Client: The target is a cold shock domain-containing protein from Bradyrhizobium, possibly just one domain of it: MNGGKLRFYDETRGFGFIKCDDGTGDEFVHATAFQRSEIKPAIGLRLSFERAELPDGRTRAVKLRLEIA

The starting minibinder is: QSLRERVLSILEEAVEMREDKSPRGIVNAVLDGIDAAAMPIEELGGLSEEEIEELFDVMLEFSERVVRKYRLPKSALDKIKRILEIYKKRLQ

The two are predicted to dock like this:
Amino acid sequence: MNGGKLRFYDETRGFGFIKCDDGTGDEFVHATAFQRSEIKPAIGLRLSFERAELPDGRTRAVKLRLEIA
Amino acid sequence: QSLRERVLSILEEAVEMREDKSPRGIVNAVLDGIDAAAMPIEELGGLSEEEIEELFDVMLEFSERVVRKYRLPKSALDKIKRILEIYKKRLQ
């Protein structure tokens, strides 16, 4: 399970970036990941997530969960 | 807001807000922006063939601007074009 902090999110345009704990940088997240996970996006949220592979080998965050401290 | 304006605003924001501004980081930001701009349309459907062509023309135009602005190699543009073709086929 991957973890990170939602460091950017634009509700109007429906996407954001999670800064990954593993040092790999930004992980792309789309609004539908939040909708399907029933989490209201807010900058600063600690999240765990799975990575879904895209056709070009990049990933995006899916199956978001709020991280337990 | 027109299709062109909405798509450009998403693409511009994806590049602007990405922390990694290296050549690889910028290419990934463009591709993430393409994902963000195309994904809602793919799930909703309903674009005409003309609108799909306009969408991908706008995305390519933006990509060419970024490649020029950040002095990226031609291989970066070729990669972006290949991904655009994949998305275009999915919408058609």

Consultant: All structures and binding outcomes here are predictions, with no experimental measurements behind them.

Client: Good or bad for binding: S9A/E19K/R90E?

Consultant: Bad, as predicted, so the starting design remains the reference. The binder's loop residue E19 forms salt bridges with the target's R7 and K19. Lysine loses both and puts a positive charge beside R7, a likely cost. Binder A9 also loses serine's hydrogen bond to target R13.

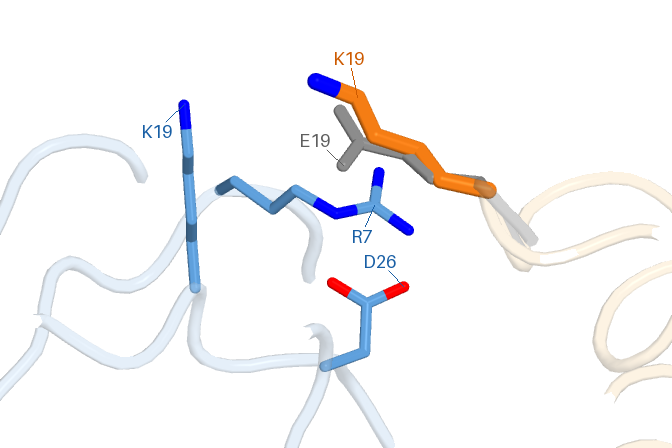
E19K beside target R7, K19 and D26, with the old side chain gray, the new one orange and target residues blue. Throughout, dashed lines are the polar contacts of just the one model drawn; a bond that most other predictions lack is treated as absent in the text.

Client: Can the E13L/R18Q/A36L variant out-bind the reference?

Consultant: No, it is predicted to fall far short, with no reliable placement on the target. In the reference, binder E13, R18 and A36 all touch target phenylalanines, and E13 pairs with target R13. Leucine might crowd position 36, but no substitution can be singled out.

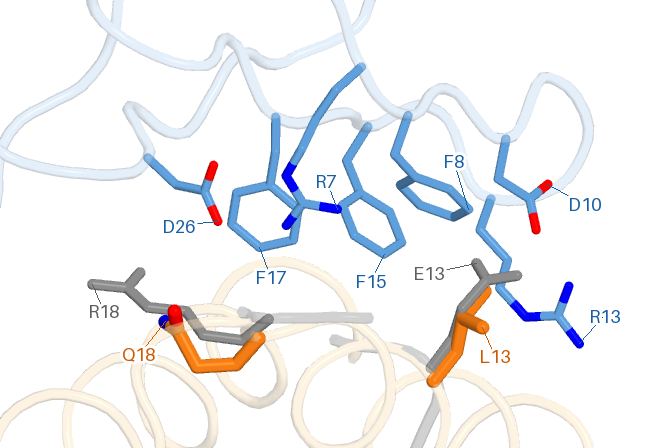
E13L and R18Q with target R7, F8, D10, R13, F15, F17 and D26.

Client: Would you expect S9W/I10W/I83L to help this binder engage the target?

Consultant: No, it should hinder engagement severely, and the modelled complex is too uncertain to read. Binder S9 and I10, in helix 1, originally meet target R13, with I10 also against F15. Two adjacent tryptophans may be too bulky there.

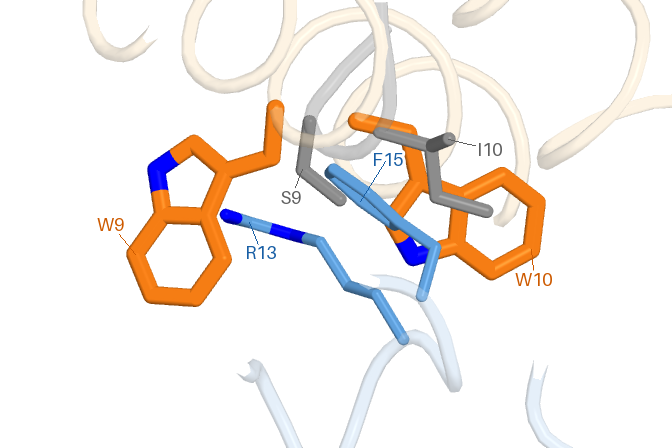
I10W and S9W with target R13 and F15.

Client: Does the E19R/N28A/I83T variant bind the target more tightly than the reference?

Consultant: No, predicted binding is much weaker. Binder R19 faces the target's positive R7 and K19, so attraction probably turns into repulsion. Binder A28 only grazes target R58, which asparagine rests against, while T83 keeps contact with target D56.

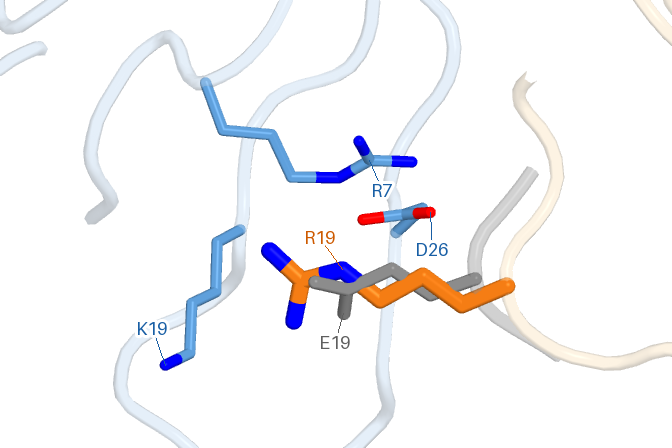
E19R with target R7, K19 and D26.

Client: I'm tempted to drop R18E/D32L/A36V. Would that mean missing a better binder?

Consultant: No, drop it; predicted binding declines sharply, and no dependable arrangement emerges. Leucine cannot make binder D32's salt bridge with target R58, and valine adds a branch where binder A36 meets target F15 and F28. Either could matter, as could the charge reversal.

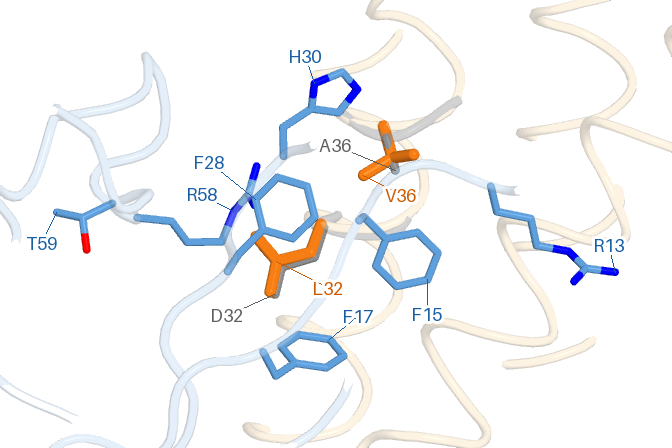
A36V and D32L laid onto the reference's pose, with target R13, F15, F17, F28, H30, R58 and T59.

Client: Is S9Q/E19Q/R90Y good or bad for binding?

Consultant: Very bad, by prediction. Binder Q9 still hydrogen-bonds to target R13, and Y90 makes no lasting contact. Binder Q19 keeps the backbone hydrogen bond to target D26 but loses both salt bridges. That suggests the negative charge itself matters, although some packing elsewhere disappears too.

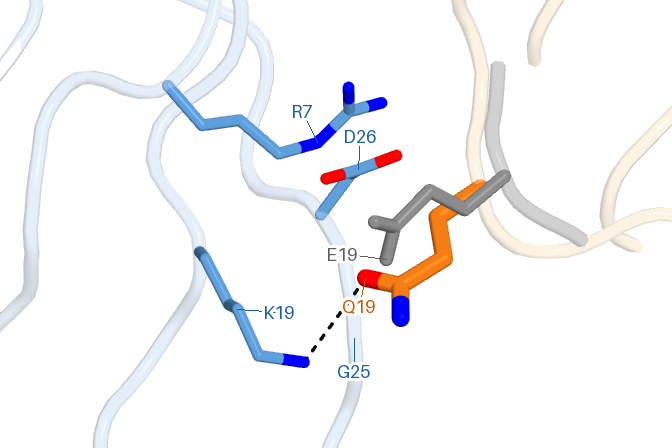
E19Q with target R7, K19, G25 and D26.

Client: Can R18Y/D32W/I83T out-bind the reference?

Consultant: No, it is predicted to roughly tie, so the reference stays. Binder Y18 touches target F17 and D26, W32 spreads over target F17, F28, L54, R58 and T59, and T83 hydrogen-bonds to target D56. Losing the salt bridge from binder D32 to target R58 may offset that broader contact.

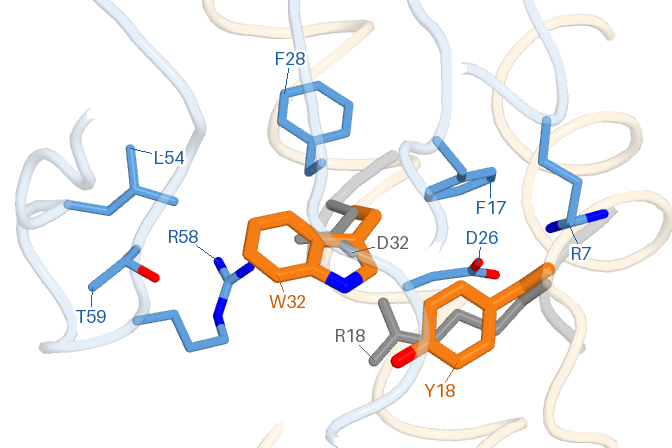
D32W and R18Y with target R7, F17, D26, F28, L54, R58 and T59.

Client: Would you expect L31W/D32Y/D35E to help engagement?

Consultant: No, it should hinder it greatly, and the binder finds no convincing position. All three original residues, on binder helix 2, contact target R58, both aspartates through salt bridges. Enlarging them together may overcrowd that spot, but it says little about each alone.

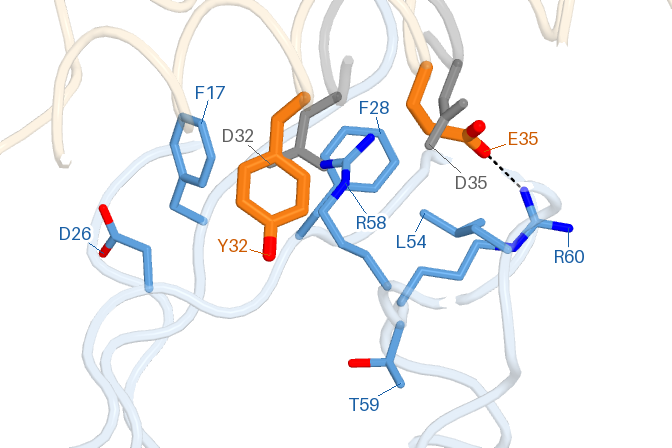
D32Y and D35E with target F17, D26, F28, L54, R58, T59 and R60.

Client: Does N28W/A36F/R90V bind more tightly than the reference?

Consultant: No, computed binding is far weaker. Binder W28 adds contact with target G57, and F36 reaches target R13, G14 and H30 but leaves F28. Binder I10 loses target F15, D35 loses target F28, and E43 loses its salt bridge to target R36. The larger side chains may displace their neighbours.

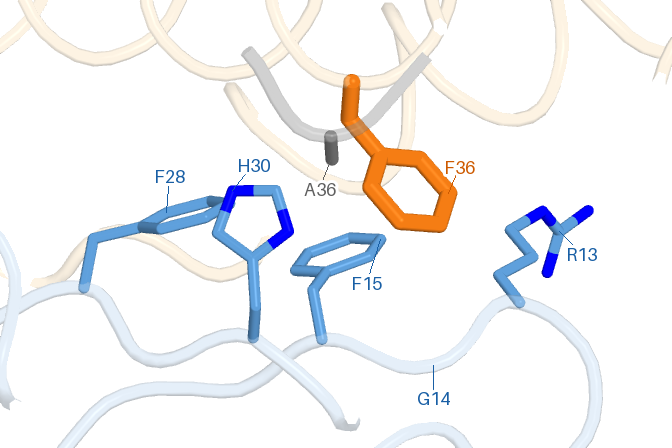
A36F with target R13, G14, F15, F28 and H30.

Client: If I drop I10M/R18I/E43Q, do I miss a better binder?

Consultant: No, drop it; predicted binding declines. Binder M10 keeps isoleucine's partners, target R13 and F15. However, binder I18 merely brushes target F17, and neutral Q43 cannot form the salt bridge to target R36. Those two losses are plausible causes.

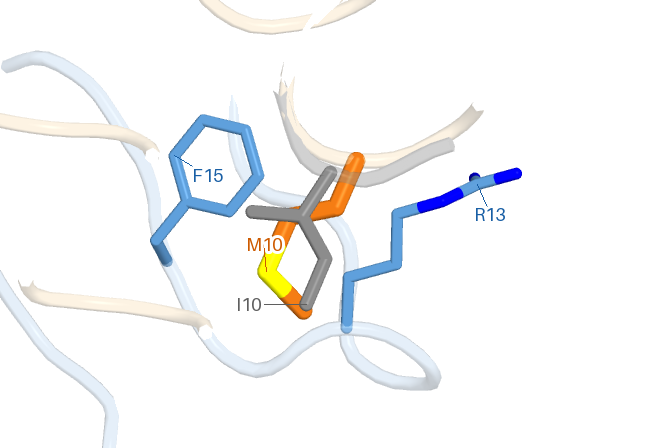
I10M with target R13 and F15.

Client: Good or bad for binding: R18Y/D32Y/K79R?

Consultant: Very good, by prediction, and this becomes the reference. Binder Y18 lies against target F17 and D26. Y32 trades aspartate's salt bridge for packing across target F17, F28, L54 and R58, a largely hydrophobic patch that should suit an aromatic ring. On binder helix 4, R79 forms a salt bridge with target D56, which lysine hardly reaches, and I83 and Y87 now meet target P55. The credit belongs to the combination, since each tyrosine also appears in an earlier variant with no predicted gain.

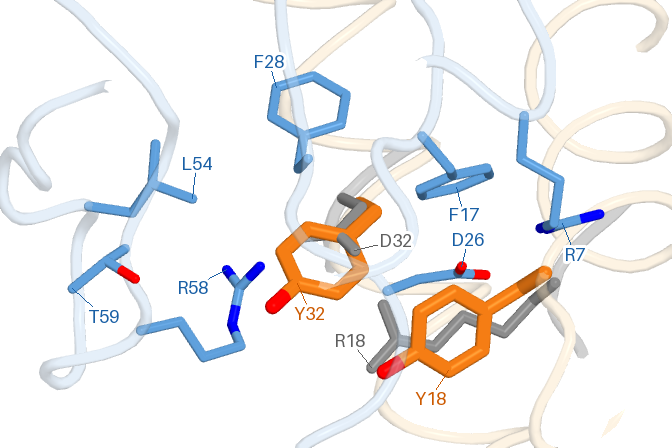
D32Y and R18Y with target R7, F17, D26, F28, L54, R58 and T59.

Client: Can A14S/Y18K/Y87I out-bind this new reference?

Consultant: No, it is predicted to fall far short. Binder S14 and K18 keep the same target partners, but I87 loses target P55, and binder Y32 comes away from target F17 and L54. The ring at binder position 18 may help organize that aromatic cluster.

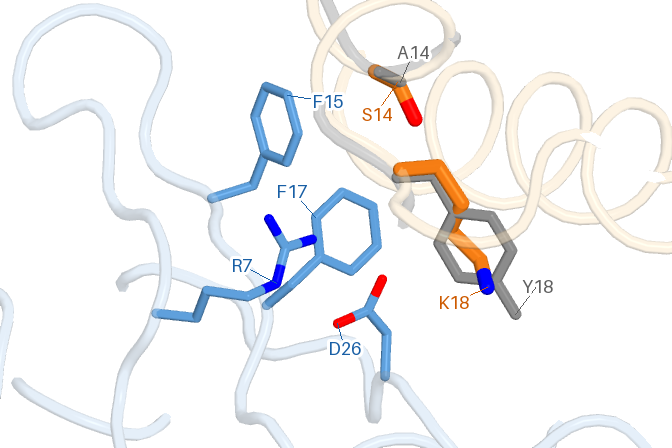
Y18K and A14S with target R7, F15, F17 and D26.

Client: Would you expect Y18D/E19K/I83L to help the binder engage?

Consultant: No, it should hinder engagement badly, leaving no trustworthy model of the complex. Judging from the reference, binder D18 would replace a ring with an acid near target D26, while binder K19 would face target R7 and K19. Both could bring like charges together.

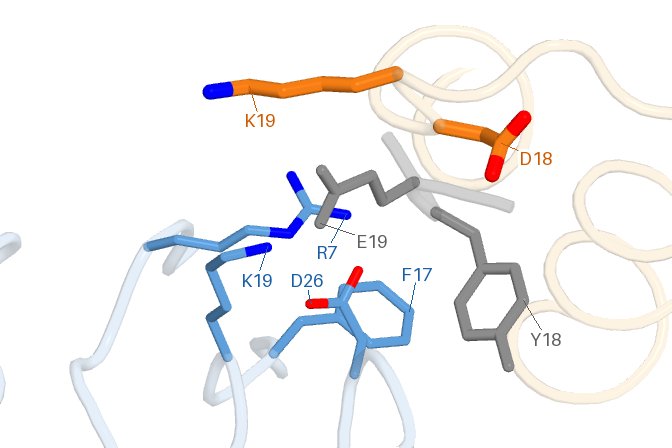
E19K and Y18D with target R7, F17, K19 and D26.

Client: Does S9E/A14E/R79S bind more tightly than the reference?

Consultant: No, predicted binding is much weaker, and the binder's placement is uncertain. Binder A14 sits against target F15, probably a poor place for a larger, charged side chain. Serine at binder position 79 also cannot preserve the salt bridge to target D56.

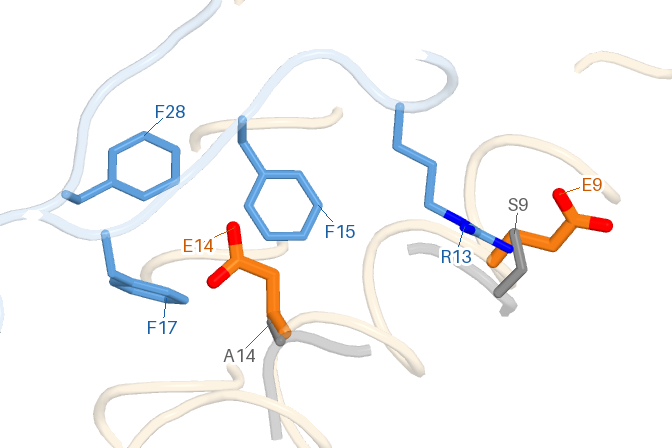
A14E and S9E with target R13, F15, F17 and F28.

Client: I'm tempted to drop E13V/A38V/I83T. Would I miss a better binder?

Consultant: Yes, keep it; it is predicted to bind better and becomes the reference. Binder V13 still packs against target F8, R13 and F15, without glutamate's negative charge beside target D10. That relief may help, though E13L removes the same charge in a variant that fares poorly. Binder V38 makes no lasting target contact, and T83 keeps target P55 but leaves D56. No substitution is tested alone.

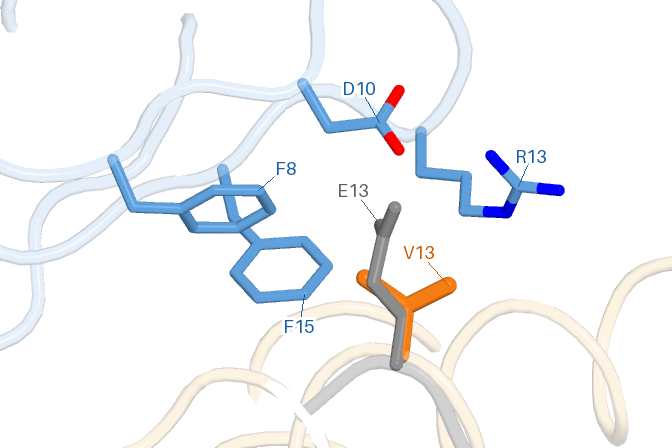
E13V with target F8, D10, R13 and F15.

Client: Is Y18D/L31K/A36I good or bad for binding?

Consultant: Very bad, in the prediction. Binder D18 loses the tyrosine's hold on target F17 and D26, and neighbouring E19 loses its links to target K19 and D26, suggesting a disrupted loop. Binder I36 keeps alanine's partners, while K31 adds a backbone hydrogen bond to target R58.

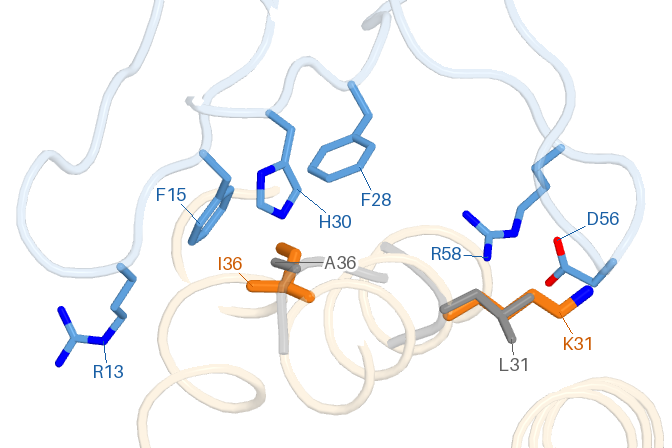
A36I and L31K with target R13, F15, F28, H30, D56 and R58.

Client: Can Y18R/P40L/R79K out-bind the reference?

Consultant: No, it is predicted to fall far short. Binder R18 gains a salt bridge with target D26 but loses F17. Binder L40 loses proline's contact with target H30, K79 no longer reaches target D56, and Y32 and D35 both leave target L54. The new charge pair apparently cannot make up for these losses.

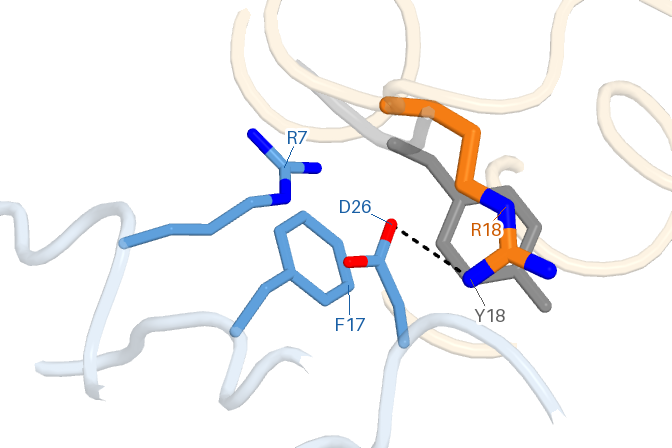
Y18R with target R7, F17 and D26.

Client: Which design comes out best overall?

Consultant: The one carrying E13V/R18Y/D32Y/A38V/K79R/I83T, which has a confidently modelled interface and is predicted to bind far better than the start: QSLRERVLSILEVAVEMYEDKSPRGIVNAVLYGIDAAVMPIEELGGLSEEEIEELFDVMLEFSERVVRKYRLPKSALDRIKRTLEIYKKRLQ

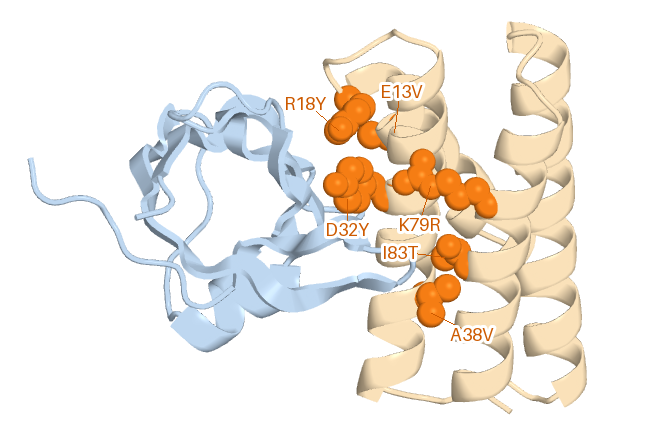
The whole final complex, with the target pale blue, the binder pale orange and side chains that differ from the start as orange spheres.

Client: What does this target want from a binder?

Consultant: The predictions favor covering its exposed phenylalanines while pairing with the charges around them. On the binder, that means tyrosines at 18 and 32 against target F17, with Y32 extending to F28 and L54. It also means compact nonpolar residues: V13 against target F8 and F15, A14 against F15, and A36 against F15 and F28.

Around that core, they favor binder E19 for target R7 and K19, D35 for target R58, E43 for target R36, and R79 for target D56. Binder S9 hydrogen-bonds to target R13, and Y87 rests on target P55.

They argue against removing the acid at binder position 19, enlarging A14 or A36, replacing Y18 with a charged residue, or adding bulk at several neighbouring positions at once. Because every round combines substitutions, these preferences remain inferences, and extra contacts alone do not guarantee better predicted binding.